Swapping side chains on a minibinder for coatomer subunit zeta-3

The target was coatomer subunit zeta-3 from the grass family, Poaceae: MESCPSVKNILVLDSEGKRVAVKYYSDDWPSLSSKQAFEKSVFAKTQKTSARTEAEIVMFDSYFVVYKFIQDLHFFVTGGDEENELILASVLQGFSEAIDYLLRNKVHRRAALENLDLIFLCLDEVVDGGIVLETDAKAILEKVSGHGLEGSGSLTEQKLSSALATAREHFARSIFS

The starting design was a helical minibinder of 63 residues: NSSKELLRILRRVLIEAERSPTVSRSELATMFTIMLQFLFYSGEASDEEVDEIVETFEEVLNQ

Backbone model:
Amino acid sequence: MESCPSVKNILVLDSEGKRVAVKYYSDDWPSLSSKQAFEKSVFAKTQKTSARTEAEIVMFDSYFVVYKFIQDLHFFVTGGDEENELILASVLQGFSEAIDYLLRNKVHRRAALENLDLIFLCLDEVVDGGIVLETDAKAILEKVSGHGLEGSGSLTEQKLSSALATAREHFARSIFS
Amino acid sequence: NSSKELLRILRRVLIEAERSPTVSRSELATMFTIMLQFLFYSGEASDEEVDEIVETFEEVLNQ
Repeated sequence: MESCPSVKNILVLDSEGKRVAVKYYSDDWPSLSSKQAFEKSVFAKTQKTSARTEAEIVMFDSYFVVYKFIQDLHFFVTGGDEENELILASVLQGFSEAIDYLLRNKVHRRAALENLDLIFLCLDEVVDGGIVLETDAKAILEKVSGHGLEGSGSLTEQKLSSALATAREHFARSIFS
Repeated sequence: NSSKELLRILRRVLIEAERSPTVSRSELATMFTIMLQFLFYSGEASDEEVDEIVETFEEVLNQ
């Protein structure tokens, strides 16, 4: 049966192949171990290439994986072999460019992990349920900013204050338990 | 070891928050990110503990 969704996963791994941020949109990987096996395989097949100037493509197991490296992070977008690789490349370019800007061109594991919430907001603006929503980095960033920063400063402050209060409450209970 | 205690606390907080109907996935992501920032600032989290937290983050938020 023919389908509109074209993205099976988006991965961000570090230069050692360790997970930074991943999202799977397909039931091809039903367990953590199957996801980790795929991540190790993709890293092994791509780590020695020079994908810094232009995105590269690798094909295996009926997947197209379009990928590129920015500083210490490796970005991957996976689709089935029936998909248009140019669409996958557009997703990769828009997402990776948005992350590069978000991290203020400090594209390293620690910086990314300190901003995982924003990275996941970017993922959700790019793809929903495998369906491509947005591939323009500027538009992605505007939508992420609009979720609480540009539209209402008090809303952004309210969410952050609420999250900090919740984290502090849970942390205090855990220490005293 | 204090970093192992922090890892246990983070796992418990994320599991409890994921089960709470009053905490959105955006709030969970922010709480997780803040806890990672605390761990990095403290300088006590090992690479293995960070990896386990990142694994837990994906499992909790992408269910």

Every structure and binding effect described here was inferred by computation, and none was observed in an experiment.

The site was largely helical, with a few strand and loop residues. The binder's first helix lay near target His170 and Phe171. Its second ran along target Arg110 to Asp117 and also met Ala163 to Ala167. Its third faced the hydrophobic target residues Val22, Leu116 and Phe120, along with the positively charged Lys18, Arg19, Lys35 and Arg109. A script chose the swaps, all in the binder, and built each variant on the best design so far.

The first variant combined p.Ile9Ala, p.Thr33Gly, p.Gln37Ile and p.Phe40Leu. Judged against the starting design, it had diminished predicted binding. Binder Thr33 and Gln37 had hydrogen-bonded to the backbone of target Asp117 and Glu114, respectively, which glycine and isoleucine side chains cannot do. Binder Ile9 had rested on target Phe171, and binder Phe40 on target Arg110, Leu113 and Glu114. The variant could not be placed reliably, and no single swap could be blamed.

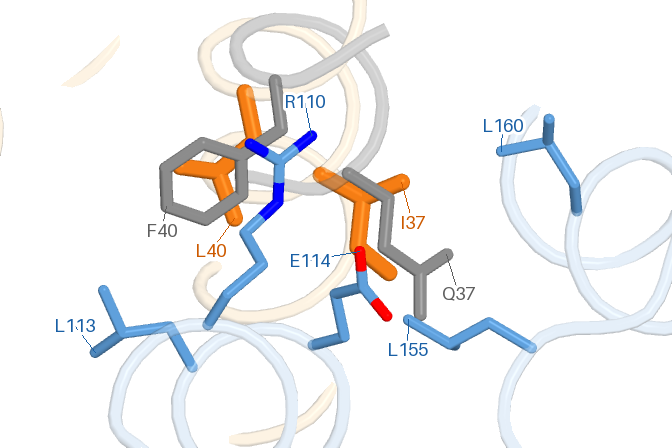
Swaps p.Phe40Leu and p.Gln37Ile near target Arg110, Leu113 and Glu114, with old side chains gray, new ones orange and target residues blue. Here and below, any dashes link polar atoms that lie close in one sampled model; only those that persist from model to model count as bonds in the text.

With the starting design still the baseline, p.Ala29Tyr, p.Thr33Met, p.Gln37Pro and p.Phe40Glu greatly lowered predicted affinity. No dependable pose emerged. All four positions had faced the target between Arg110 and Asp117. Proline tends to disrupt a helix, and glutamate put a negative charge where an aromatic ring had met target Leu113 and Glu114, so there were several plausible causes.

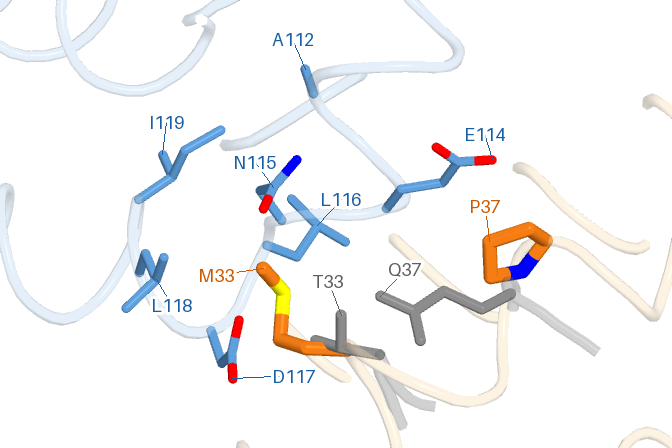
Swaps p.Thr33Met and p.Gln37Pro near target Glu114 to Asp117, with the variant laid onto the earlier design's pose.

The single swap p.Arg12Trp roughly matched the starting design in predicted binding and was not kept. Binder Arg12 had hydrogen-bonded to target Ser177, whereas tryptophan found no lasting partner. That bond, at the very end of the target chain, apparently contributed little.

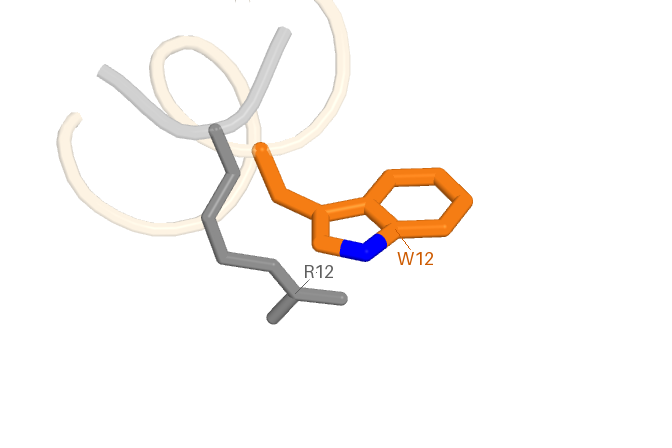
Swap p.Arg12Trp, with the old binder laid onto the new pose and no target residue near enough to draw.

With p.Ser26Asn, p.Leu36His, p.Phe40Tyr and p.Asn62Gln, the binder was predicted to grip the target far worse. Binder Ser26 had only grazed target Lys159, but Leu36 and Phe40 had both covered target Leu113, and Asn62 had hydrogen-bonded to the backbone of target Val22. Adding polar groups beside Leu113 may have been costly, though the pose was too uncertain to tell.

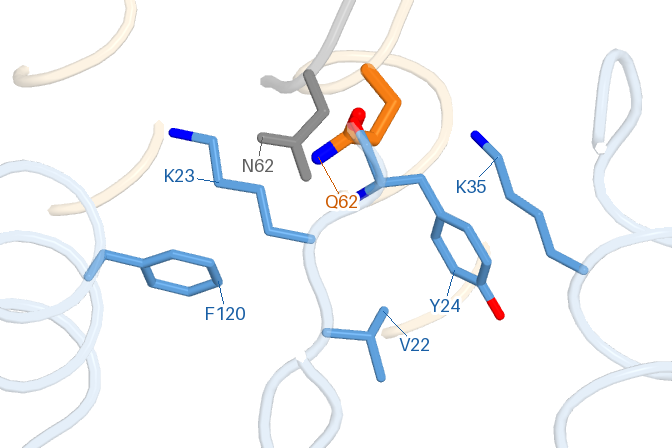
Swap p.Asn62Gln near target Val22, Lys23 and Tyr24.

Next came p.Glu58Leu, a probable improvement in computed binding. Binder Glu58 had formed salt bridges with target Arg19 and Lys35. Leucine gave these up, stayed against target Arg19 and Val22, and also reached Phe120. As the pose shifted, binder Leu61 met target Phe120, binder Glu55 paired with target Arg19, and binder Phe40 gained a backbone hydrogen bond to target Arg110, while binder Val54 left target Arg19 and Val20. A hydrophobic side chain seemingly suited the space by Val22 and Phe120 better than a charge did, especially with a neighbor taking over one salt bridge. This became the best design so far.

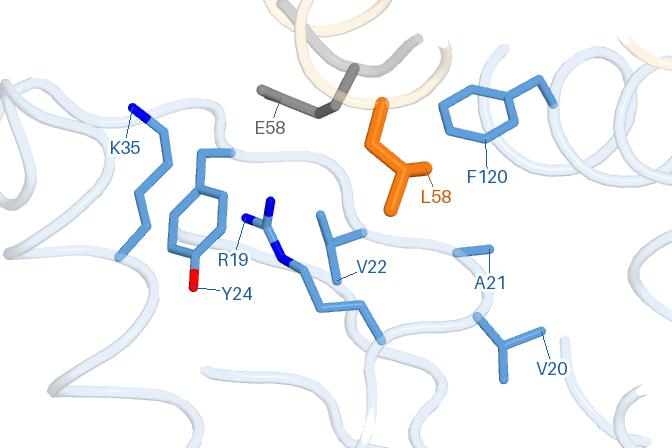
Swap p.Glu58Leu among target Arg19, Val22, Lys35 and Phe120.

Judged against that design, p.Glu55Leu, p.Phe57Glu and p.Asn62Phe conferred greatly diminished binding in the model. Binder Leu55 stayed by target Arg19 but could not form the salt bridge. Binder Glu57 lost the contacts phenylalanine had made with target Leu116 and Phe120. Binder Phe62 reached target Phe120 but gave up hydrogen bonds to the backbone of Val22 and Tyr24. In the shifted pose, a new salt bridge from binder Glu59 to target Lys35 evidently did not compensate.

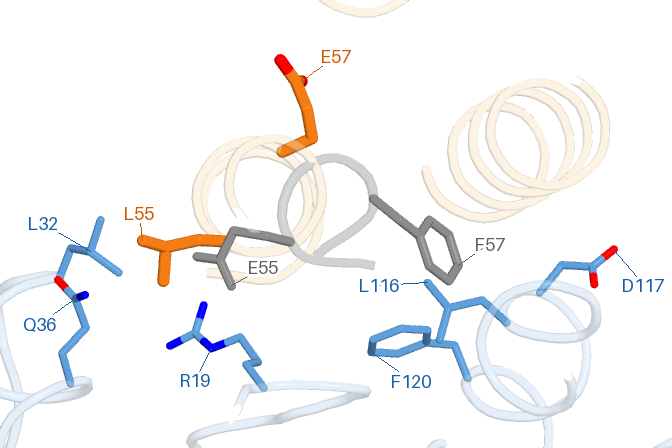
Swaps p.Glu55Leu and p.Phe57Glu near target Arg19, Leu32, Leu116 and Phe120.

With the best design so far as the baseline, p.Ala29Asn lowered predicted affinity. Alanine and asparagine both lay against target Asp117, so the contacts did not explain the drop. Asparagine's weaker preference for helices was one possible cause.

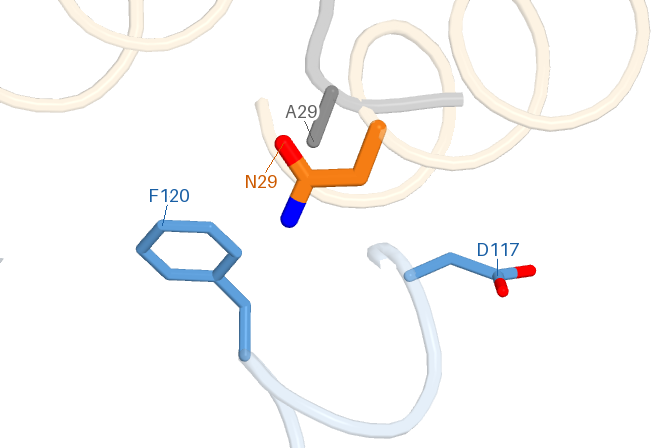
Swap p.Ala29Asn beside target Asp117 and Phe120.

The set p.Val13Gln, p.Thr33Gly and p.Glu55Asp underperformed the best design so far in predicted binding. Binder Gln13 lost valine's contacts with target Ala167, His170 and Phe171, and Gly33 lost threonine's hold on target Glu114, Asn115 and Asp117. Binder Asp55 kept the salt bridge to target Arg19 and hydrogen-bonded to Gln36, making it the least obvious suspect. The pose moved, and binder Gln37 also lost its bond to the target backbone.

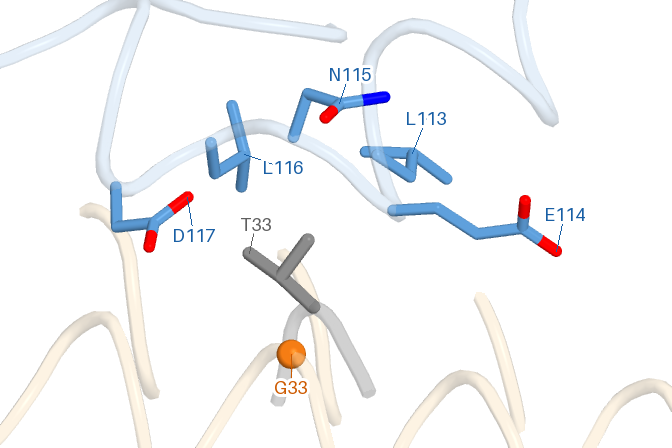
Swap p.Thr33Gly beside target Glu114, Asn115 and Asp117.

With p.Glu55Arg alone, the binder was expected to grip the target far worse. Binder Glu55 had paired with target Arg19 and touched Leu32, and the variant had no trustworthy pose. Reversing the charge probably turned attraction to Arg19 into repulsion.

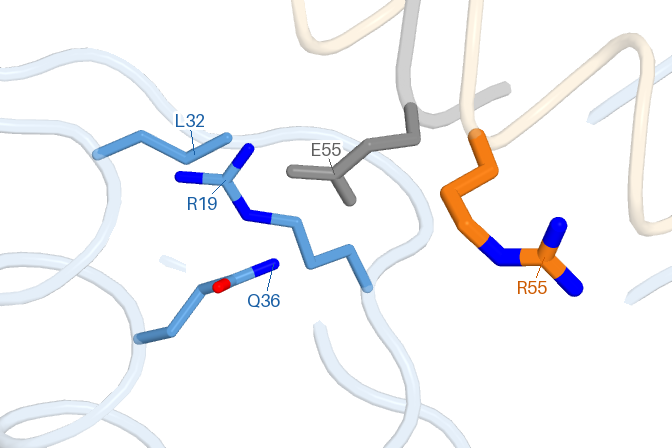
Swap p.Glu55Arg near target Arg19, Leu32 and Gln36.

Together, p.Glu5Asp, p.Gln37Glu, p.Phe40Ile and p.Leu61Ser amounted to a probable large impairment of computed binding. Binder Glu5 had no regular partner, but Gln37 had bonded to the backbone of target Glu114, where glutamate would lack the amide donor and bring like charges together. Binder Phe40 and Leu61 had covered target Leu113 and Phe120, respectively, and both were replaced with smaller residues. These explanations stayed tentative because the model could not settle on a placement.

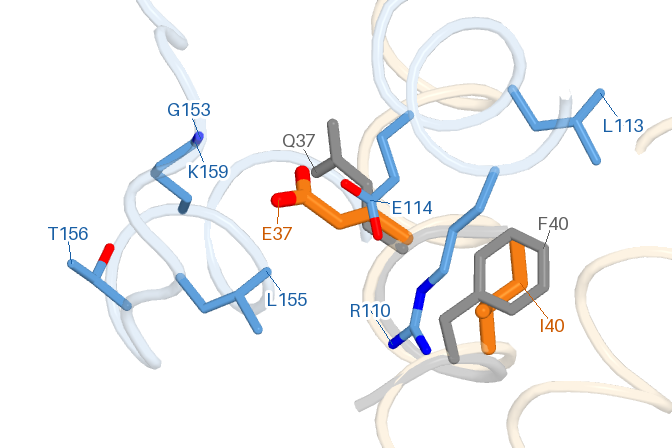
Swaps p.Gln37Glu and p.Phe40Ile near target Arg110, Leu113 and Glu114.

Judged against the best design so far, p.Thr33Asn conferred sharply diminished predicted binding. Binder Thr33 had nestled against target Glu114, Asn115 and Asp117 while hydrogen-bonding to the backbone of Asp117. Asparagine can also donate hydrogen bonds, yet it yielded no reliable pose. The position seemed to need threonine's compact shape as well as its polarity, consistent with the earlier glycine and methionine variants.

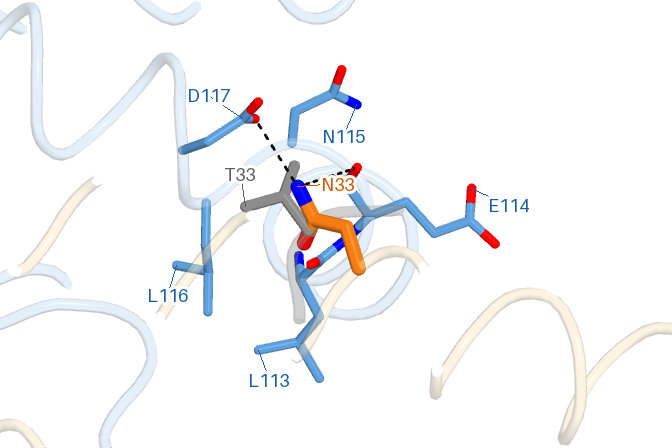
Swap p.Thr33Asn beside target Leu113 to Asp117.

From the same baseline, p.Met31Leu, p.Phe38Leu and p.Leu61Met raised predicted affinity. Binder Met31 had by then no steady partner, whereas Leu31 met target Ala163. Binder Leu38 lost phenylalanine's contact with target Leu160. Binder Met61 stayed on target Phe120 without the earlier backbone bond to Lys23, and binder Phe40 lost its backbone bond to target Arg110. A better hydrophobic fit may have outweighed the losses, but no swap was tested alone. All three were carried forward.

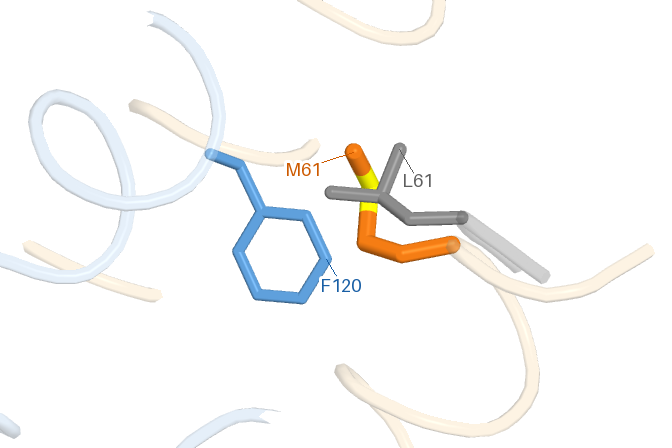
Swap p.Leu61Met beside target Phe120.

The swap p.Glu16Lys about matched this new best design in predicted binding and was not retained. Binder Glu16 had leaned on target Phe171, while lysine only brushed Ser174. Binder Ile34 traded target Lys159 for Ala163. Charge apparently mattered little here, where neither residue formed a salt bridge with the target.

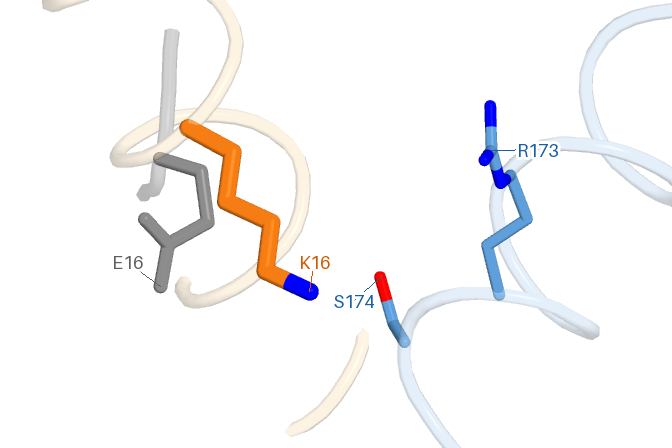
Swap p.Glu16Lys near target Arg173 and Ser174, with the old binder laid onto the new pose.

With p.Ile9Ala, p.Leu10Ile, p.Arg12Lys and p.Thr30His, the binder was predicted to grip the target far better. Binder Thr30 had been resting against target Lys159, whereas His30 hydrogen-bonded to target Asp117, a partner threonine had held in the starting design. Positions 9, 10 and 12 had little or no target contact before or after. The pose shifted, bringing binder Phe32 onto target Leu116 and binder Glu59 onto target Leu32, while binder Val13 and Ile34 left target Ala167 and Lys159. Histidine's ring can donate a hydrogen bond to a carboxylate, a plausible source of the gain, but the first-helix swaps might have helped reseat the binder. All four were kept.

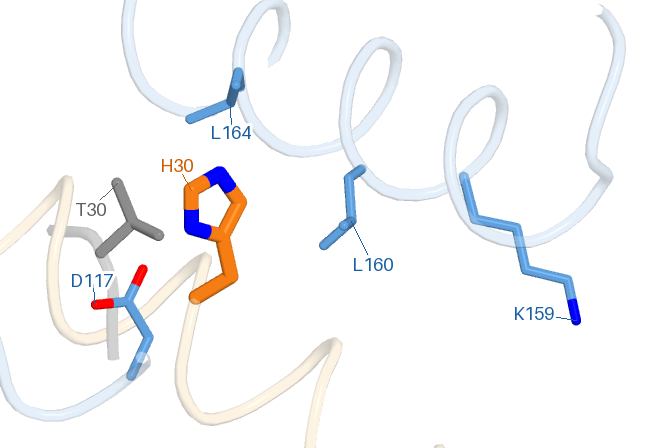
Swap p.Thr30His near target Asp117, Lys159, Leu160 and Leu164.

Against this new best design, p.Glu27Ala was a probable wash in computed binding and was set aside. Neither glutamate nor alanine held any lasting contact with the target, so removing the charge seemed to cost nothing.

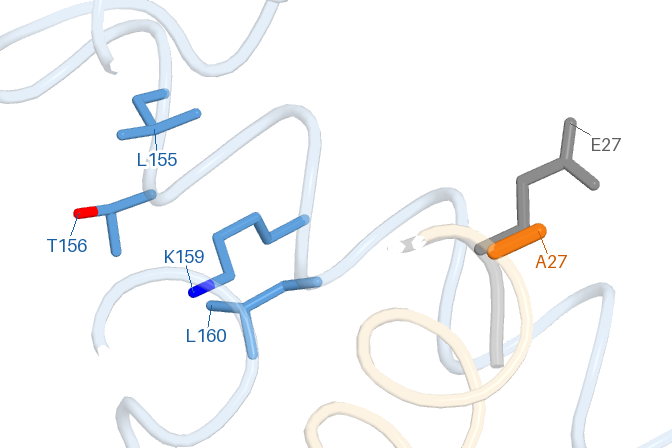
Swap p.Glu27Ala near target Leu155, Thr156, Lys159 and Leu160.

Judged against the same design, p.Glu27Asn conferred essentially no change in predicted binding and was not kept. Asparagine also failed to engage the target. Acidic, small and neutral polar residues had performed alike, suggesting a tolerant position.

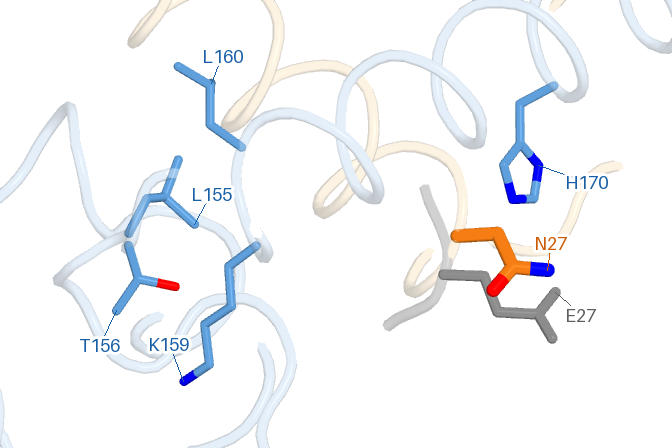
Swap p.Glu27Asn near target Leu155, Thr156, Lys159 and Leu160.

With the baseline unchanged, p.Val54Leu lowered predicted affinity. Both valine and leucine touched target Leu113, but the neighboring binder Glu55 lost its salt bridge to target Arg19. The longer side chain may have disturbed the local fit enough to break that pair.

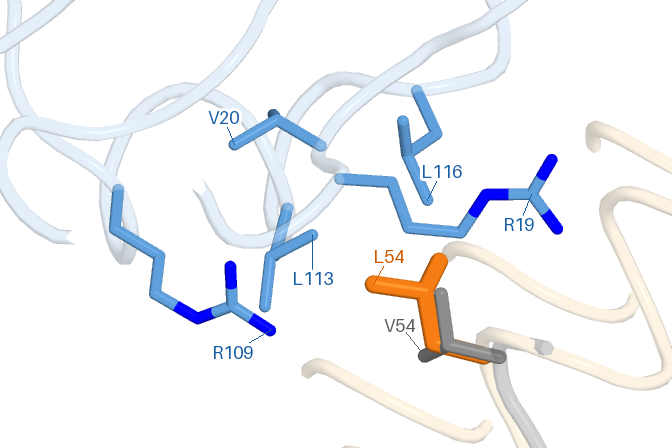
Swap p.Val54Leu among target Arg19, Val20, Leu113 and Leu116.

The best design overall carried p.Ile9Ala, p.Leu10Ile, p.Arg12Lys, p.Thr30His, p.Met31Leu, p.Phe38Leu, p.Glu58Leu and p.Leu61Met. It was predicted to bind far better than the starting design, with a confidently modelled interface.

Its sequence was: NSSKELLRAIRKVLIEAERSPTVSRSELAHLFTIMLQLLFYSGEASDEEVDEIVETFLEVMNQ

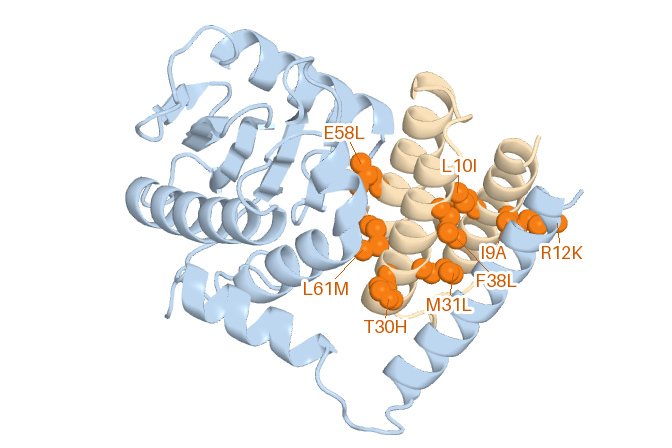
The whole final complex, with the target pale blue, the binder pale orange and side chains that differ from the start as orange spheres.

For this target, the predictions favored an interface carried mainly by the binder's second and third helices. Hydrophobic side chains covered two patches: binder Leu36, Phe40 and Val54 on target Leu113, and binder Phe32, Phe57, Leu58 and Met61 around target Leu116 and Phe120. Of these, Leu58 alone was shown to be a predicted gain in its own right. At the margin, binder Leu6 and Leu38 lay against target Phe171 in the final model, and binder Leu31 against target Ala163.

The favored polar residues each had a specific partner. Binder Thr33, Gln37 and Asn62 hydrogen-bonded to the target backbone, and binder His30 to target Asp117. Acidic side chains suited the target's basic edge, with binder Asp51 facing Lys18 and Arg109, and binder Glu55 and Glu59 facing Arg19.

The predictions argued against a positive charge at binder position 55, asparagine at 29 or 33, and lengthening Val54 to leucine. Every variant that replaced Gln37, Phe40, Phe57 or Asn62 also fared worse, though always alongside other swaps. Binder positions 12, 16 and 27 tolerated the swaps tried and appeared the safest places to vary.